# Reading an antibody interface with a Planctomycetia protein

The target is a mobile element protein from Planctomycetia, possibly just one domain of it.

Target sequence: MTAAAFYKLVLALWGEEWRPELRKLLEAHGHSYSRQSVWNWKAGKSPVPDPVAFILEAERKRRKEVSQSPDSTHQPRKEAP

Starting antibody Fv: VH: QVQLQQPGTDLVKPGASVKLSCKASGYTFTDYDMHWVKQRPGQGLEWIGNIDPYNGNTNQNEKFKNKATLTVDKSSSTAYMHLSSLTSEDSAVYYCAIEKNEYLYWGQGTTLTVSS VL: DIVMTQSQKFMSTSVGDRVSVTCKASQNVQSFLAWYQQKPGQSPKALIYSASKRASGVPDRFTGSGSGTDFTLTISDVQSEDLTEYFCEQRYDPRFTFGGGTKLEIK

Predicted structure:
Amino acid sequence: MTAAAFYKLVLALWGEEWRPELRKLLEAHGHSYSRQSVWNWKAGKSPVPDPVAFILEAERKRRKEVSQSPDSTHQPRKEAP
Amino acid sequence: QVQLQQPGTDLVKPGASVKLSCKASGYTFTDYDMHWVKQRPGQGLEWIGNIDPYNGNTNQNEKFKNKATLTVDKSSSTAYMHLSSLTSEDSAVYYCAIEKNEYLYWGQGTTLTVSS
Amino acid sequence: DIVMTQSQKFMSTSVGDRVSVTCKASQNVQSFLAWYQQKPGQSPKALIYSASKRASGVPDRFTGSGSGTDFTLTISDVQSEDLTEYFCEQRYDPRFTFGGGTKLEIK
Repeated sequence: MTAAAFYKLVLALWGEEWRPELRKLLEAHGHSYSRQSVWNWKAGKSPVPDPVAFILEAERKRRKEVSQSPDSTHQPRKEAP
Repeated sequence: QVQLQQPGTDLVKPGASVKLSCKASGYTFTDYDMHWVKQRPGQGLEWIGNIDPYNGNTNQNEKFKNKATLTVDKSSSTAYMHLSSLTSEDSAVYYCAIEKNEYLYWGQGTTLTVSS
Repeated sequence: DIVMTQSQKFMSTSVGDRVSVTCKASQNVQSFLAWYQQKPGQSPKALIYSASKRASGVPDRFTGSGSGTDFTLTISDVQSEDLTEYFCEQRYDPRFTFGGGTKLEIK
């Protein structure tokens, strides 16, 4: 996962609140990273760890599945091609 | 909406110490680092350091290592900066700020005057 | 430390003009640069982040450009309230550093 992809994804998931929300998500999966480490991922100074990339992609998929619940099948996706 | 409340002014004598406060509201206090910045007329803005209110960890500009001590009180959502051994060089406006959305949200600033 | 330089401390302009404020970083900061406006007796207010993105509520007449080491804040159609001071800030290194400031004055 590139720094640009990481940043685009966290903004898509949480907008302005992405830093504390990412911390909460990672801690719920048993990972504790300093704010410096997160800063370095966004800046491209250090690569995004594979566990972090996996957790983020899983959260993105989970949110798509929830937003597409059977009760909401008549709602078109906002970003349909 | 982020609000950072700082006392407007403080007047102190050389050699004394002072504890500057920054009371936060409109967000979860432990979610963002609190930064402190010094501004003197004609000398611009200097980053002093930051504190993570979640765990109390600090990073400081080496220039201020022995001048400033950063602390927080989670129960009151208040950050503190203790300045020691004050001299006229410490006369400045001191801002607290949080980093959110790739830029700083600033407090009102405290004007500190160190005068004999 | 990353040194941020605003080579012009004062610039003269008129209401309705287009003016550009420059900022140079001592090393590559990519696009991790913000611009702040500071009116006399007030705290700084964010205008631009990530070199070119407007902060919430900032009018379209403020635009940012550049990457790497050379950055520009452009004010189109200068208003009287814009005649104040502007600072750049690098955010590539979490030990933030600021430009010395540029004060826009009436011509």

The site is largely helical, mixing charged residues such as Glu17, Arg19, Arg23, Arg35 and Lys42 with the aromatic Tyr7 and Trp39. All structures, and all verdicts on whether binding rises, falls or holds, come from computation rather than measurement.

Binder residues are marked VH or VL and numbered sequentially along each chain; unmarked residues are the target's. Each step is compared with the reference, the best design so far.

## Step 1: VH 100 and VL 92

Q: What happens with phenylalanine in place of VH Lys100 and tryptophan in place of VL Tyr92?

A: Predicted binding is greatly reduced, so neither is kept. In CDR-H3, the lysine forms a salt bridge with Glu17, which phenylalanine cannot do. In CDR-L3, the tyrosine rests against Ala43 and Lys45. The variant has no reliable placement, and either substitution could be responsible.

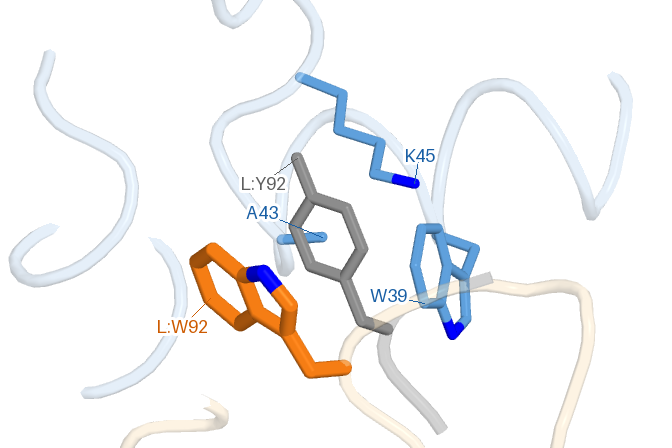
Tryptophan replaces VL Tyr92 near Trp39, Ala43 and Lys45, with the old side chain gray, the new one orange and target residues blue. In every panel, a dashed line is a polar contact in that particular model; the text follows the consensus of the predictions, so the two can differ.

## Step 2: VH 54 and 103

Q: What about threonine in place of VH Tyr54 and phenylalanine in place of VH Tyr103?

A: The predicted effect is positive, and both enter the reference. In CDR-H2, the tyrosine lies against Arg23, whereas threonine only grazes Arg23 and Arg35. VH 103 makes no lasting target contact either way. These contacts do not explain the gain.

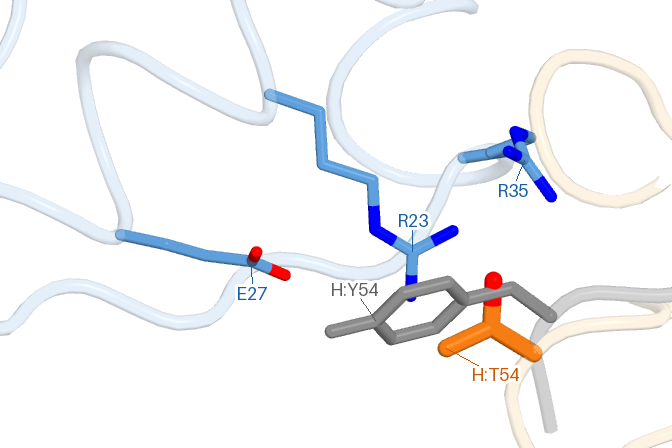
Threonine replaces VH Tyr54 near Arg23, Glu27 and Arg35.

## Step 3: VH 52 and 99

Q: How does the design fare with glutamine in place of VH Asp52 and lysine in place of VH Glu99?

A: The modelled interaction gets much weaker, and the reference stands. The CDR-H2 aspartate pairs with Arg23 and Arg35, the CDR-H3 glutamate with Arg19. Neutralizing one acid and reversing the other probably disrupts this charge matching, though no dependable structure emerges.

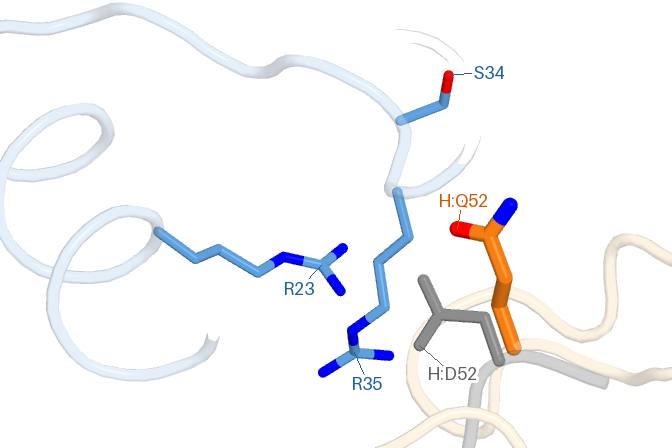
Glutamine replaces VH Asp52 near Arg23, Ser34 and Arg35, with the variant overlaid on the earlier design's pose.

## Step 4: VH 52

Q: What does serine in place of VH Asp52 do?

A: Predicted binding is reduced, so aspartate stays. The salt bridges to Arg23 and Arg35 vanish, and the small, neutral serine holds no persistent contact. These arginines appear to need an acidic partner.

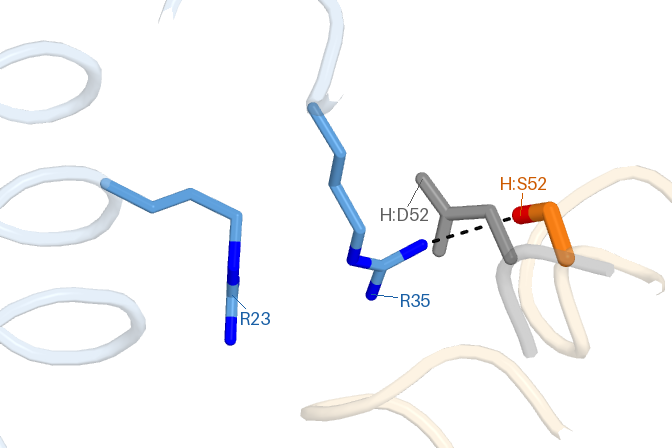
Serine replaces VH Asp52 near Arg23 and Arg35.

## Step 5: VH 54

Q: What follows from lysine in place of VH Thr54?

A: The modelled interaction gets stronger, and lysine joins the reference. Where threonine merely brushes the target, lysine lies along Arg23 and reaches Glu27 to form a salt bridge. That pairing seems to outweigh the like charge of Arg23.

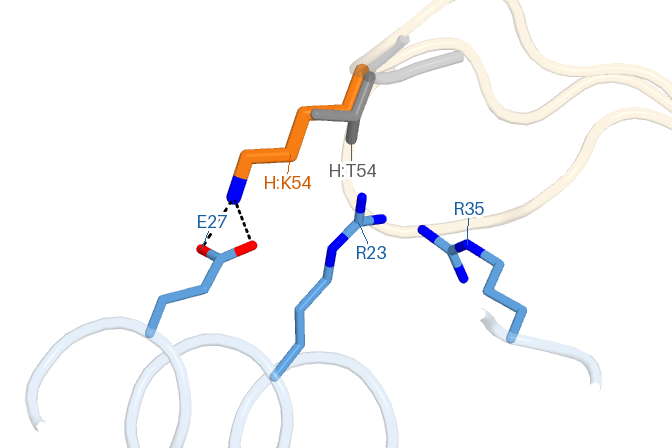
Lysine replaces VH Thr54 near Arg23, Glu27 and Arg35.

## Step 6: VH 57 and 101

Q: What about glutamate in place of VH Asn57 and serine in place of VH Asn101?

A: Predicted binding is improved, and both carry forward. VH 57, in CDR-H2, has no stable contact before or after. In CDR-H3, serine gives up asparagine's packing against Glu16, while VL Tyr49 now packs there and VH Lys100 settles against Glu17. VH Glu102 loses its bonds to Trp18 and Arg19. The rearrangement may help, but neither substitution can be credited alone.

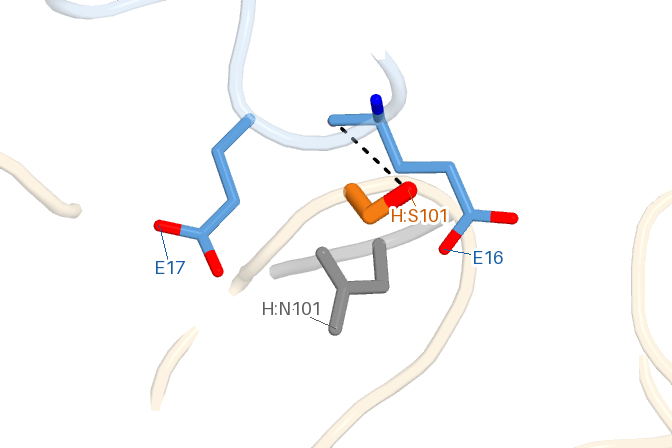
Serine replaces VH Asn101 near Glu16 and Glu17.

## Step 7: VL 94

Q: What is the effect of glutamate in place of VL Pro94?

A: Predicted binding is essentially unchanged, and proline remains. This CDR-L3 proline touches Gln36 and Trp39; glutamate retains only Trp39. Elsewhere, VH Asn50 gains a hydrogen bond to Arg35 while VH Asp52 loses its salt bridge there, among shifts that may cancel.

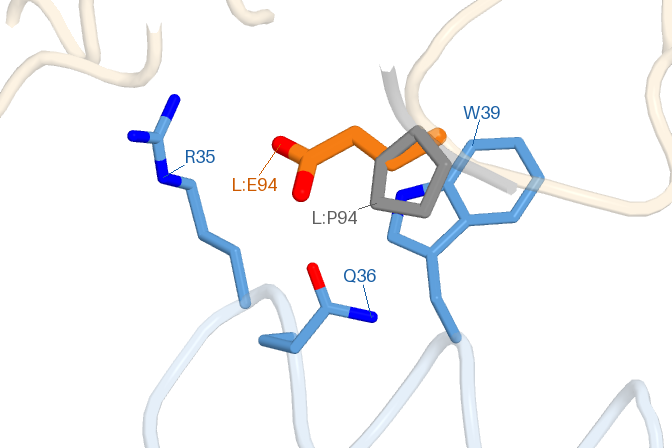
Glutamate replaces VL Pro94 near Arg35, Gln36 and Trp39.

## Step 8: VH 99

Q: What happens with aspartate in place of VH Glu99?

A: The predicted effect is positive, giving a new reference. The shorter acid loses the Arg19 salt bridge, but VH Asp31 now pairs with Lys24, and VH Asn50 and the VH Glu57 backbone hydrogen-bond to Arg35. Shortening may let the antibody seat better overall.

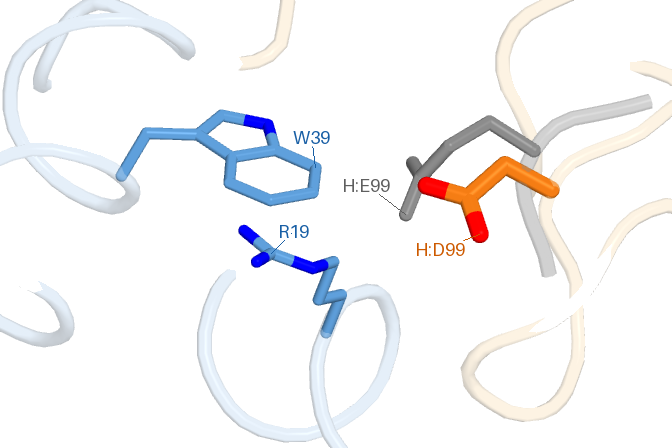
Aspartate replaces VH Glu99 near Arg19 and Trp39.

## Step 9: VH 102

Q: And aspartate in place of VH Glu102?

A: Predicted binding is reduced, so glutamate is retained. Both acids bond to Tyr7 and Lys42 from CDR-H3, but only glutamate also hydrogen-bonds to Trp18 and packs against Glu16. Its extra reach probably matters.

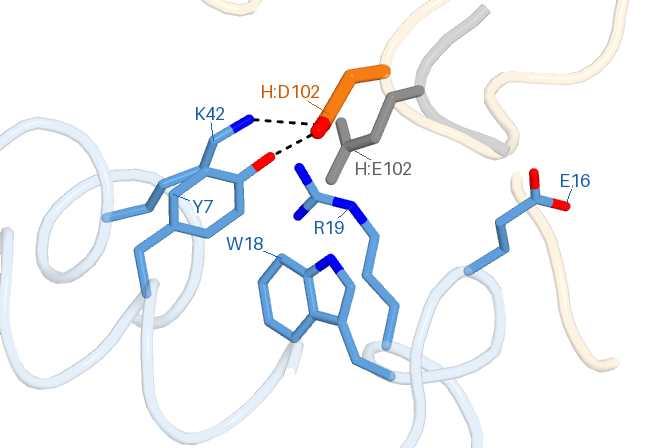
Aspartate replaces VH Glu102 near Tyr7, Glu16, Trp18, Arg19 and Lys42.

## Step 10: VH 102 and VL 91

Q: What comes of tryptophan in place of VH Glu102 and aspartate in place of VL Arg91?

A: The predicted effect is strongly negative, and both are dropped. No trustworthy complex emerges. Bulky tryptophan cannot reproduce glutamate's salt bridge with Lys42, a plausible cause. The CDR-L3 arginine only skims Trp39 and Lys42, but reversing its charge may also contribute.

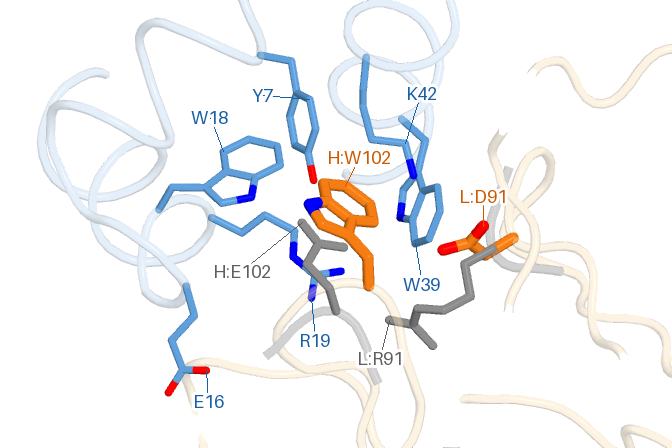
Tryptophan replaces VH Glu102 and aspartate replaces VL Arg91 near Tyr7, Glu16, Trp18, Arg19, Trp39 and Lys42.

## Step 11: VH 100

Q: How does arginine in place of VH Lys100 compare?

A: The modelled interaction holds about level, and lysine stays. Arginine loses the packing against Glu17 but preserves the salt bridge, suggesting that positive charge is what counts.

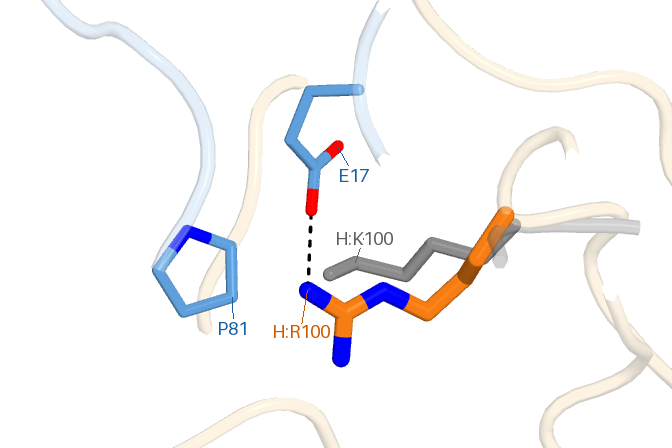
Arginine replaces VH Lys100, shown with Glu17 and Pro81.

## Step 12: VH 31 and 58

Q: What about histidine in place of VH Asp31 and aspartate in place of VH Thr58?

A: The modelled interaction gets weaker, leaving the reference intact. In CDR-H1, histidine still meets Pro20 but forfeits the Lys24 salt bridge. VH 58, in CDR-H2, hardly reaches Arg35 in either form, while neighboring VH Glu57 loses its salt bridge there. Either substitution could be costly.

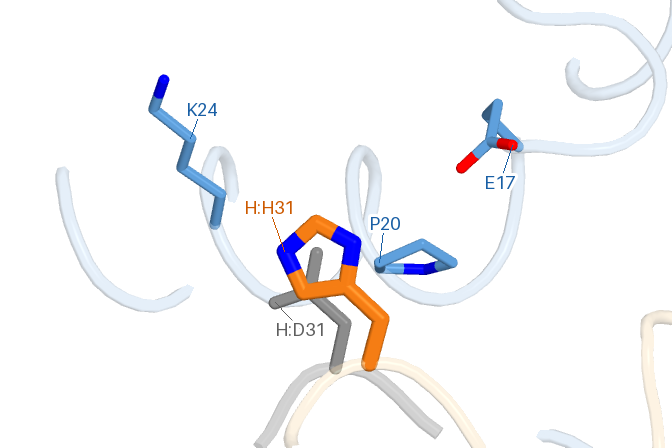
Histidine replaces VH Asp31 near Glu17, Pro20 and Lys24.

## Step 13: VH 52

Q: What does arginine in place of VH Asp52 do?

A: Predicted binding is sharply reduced, so aspartate remains. The variant finds no convincing placement. A large positive side chain where an acid bridged Arg23 and Arg35 likely brings repulsion and crowding.

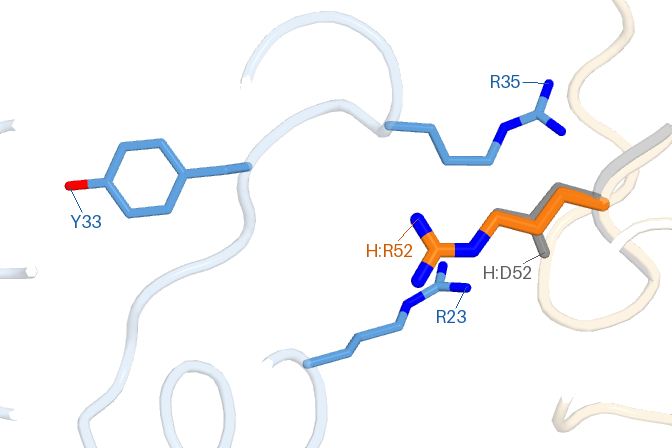
Arginine replaces VH Asp52 near Arg23, Tyr33 and Arg35, with the variant overlaid on the earlier design's pose.

## Step 14: VH 57

Q: What follows from aspartate in place of VH Glu57?

A: The predicted effect is roughly neutral, and glutamate is kept. Its salt bridge and backbone hydrogen bond with Arg35 disappear with aspartate, so they seem dispensable, perhaps because other acids already engage that arginine.

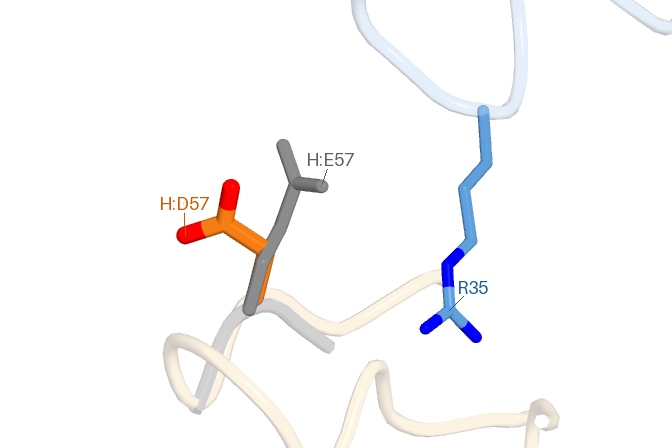
Aspartate replaces VH Glu57 near Arg35.

## Step 15: VL 32

Q: How does the design fare with valine in place of VL Phe32?

A: The modelled interaction gets far weaker, so phenylalanine stays. Its ring, in CDR-L1, packs against Tyr7 and Lys42, whereas valine scarcely reaches Lys42. VH contacts with Glu17 and Lys24 also slip, suggesting that the ring steadies the wider interface.

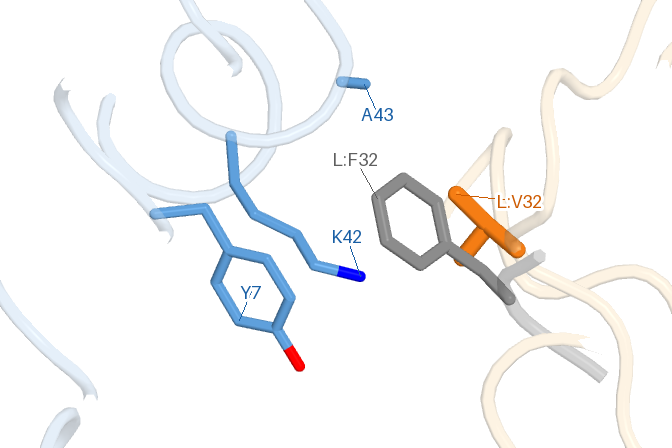
Valine replaces VL Phe32 near Tyr7, Lys42 and Ala43.

## Step 16: VH 31 and 52

Q: What happens with asparagine in place of VH Asp31 and glutamate in place of VH Asp52?

A: The predicted effect is strongly negative, and neither is adopted. Asparagine trades the Lys24 salt bridge for a hydrogen bond to Arg23. Glutamate still pairs with Arg23 and Arg35, but VH Lys54 no longer packs against Arg23 and VH Glu57 loses its Arg35 salt bridge. Lost charge or added length could be responsible; the contacts do not fully explain so large a drop.

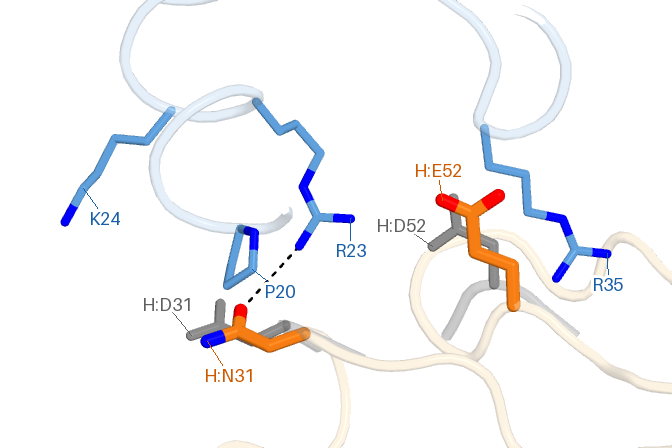
Glutamate replaces VH Asp52 and asparagine replaces VH Asp31 near Pro20, Arg23, Lys24 and Arg35.

## What the target wants

The best design is the reference from step 8, with VH Lys54, Glu57, Asp99, Ser101 and Phe103. Its predicted binding is much improved over the start, and its interface is modelled with confidence.

Final sequence: VH: QVQLQQPGTDLVKPGASVKLSCKASGYTFTDYDMHWVKQRPGQGLEWIGNIDPKNGETNQNEKFKNKATLTVDKSSSTAYMHLSSLTSEDSAVYYCAIDKSEFLYWGQGTTLTVSS VL: DIVMTQSQKFMSTSVGDRVSVTCKASQNVQSFLAWYQQKPGQSPKALIYSASKRASGVPDRFTGSGSGTDFTLTISDVQSEDLTEYFCEQRYDPRFTFGGGTKLEIK

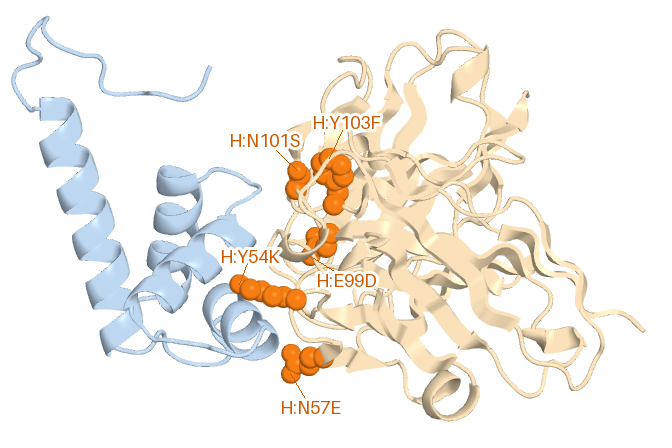
The final complex shows the target in pale blue, the binder in pale orange and side chains differing from the start as orange spheres.

The predictions favor matched charges with the right reach: aspartate at VH 52 for Arg23 and Arg35, glutamate at VH 102 for Tyr7, Trp18 and Lys42, lysine at VH 54 for Glu27, and lysine or arginine at VH 100 for Glu17. The shorter acid is preferred at VH 99. Aspartate at VH 31, facing Lys24, looks useful, though it is never changed alone.

They also favor a large aromatic side chain at VL 32 against Tyr7 and Lys42. VL Pro94 and VL Phe96 cover Trp39, although VL 94 tolerates glutamate, and VH 57 accepts either acid. The changes to avoid, by these predictions, are removing or reversing the charge at VH 52, shortening VH Glu102 and shrinking VL Phe32.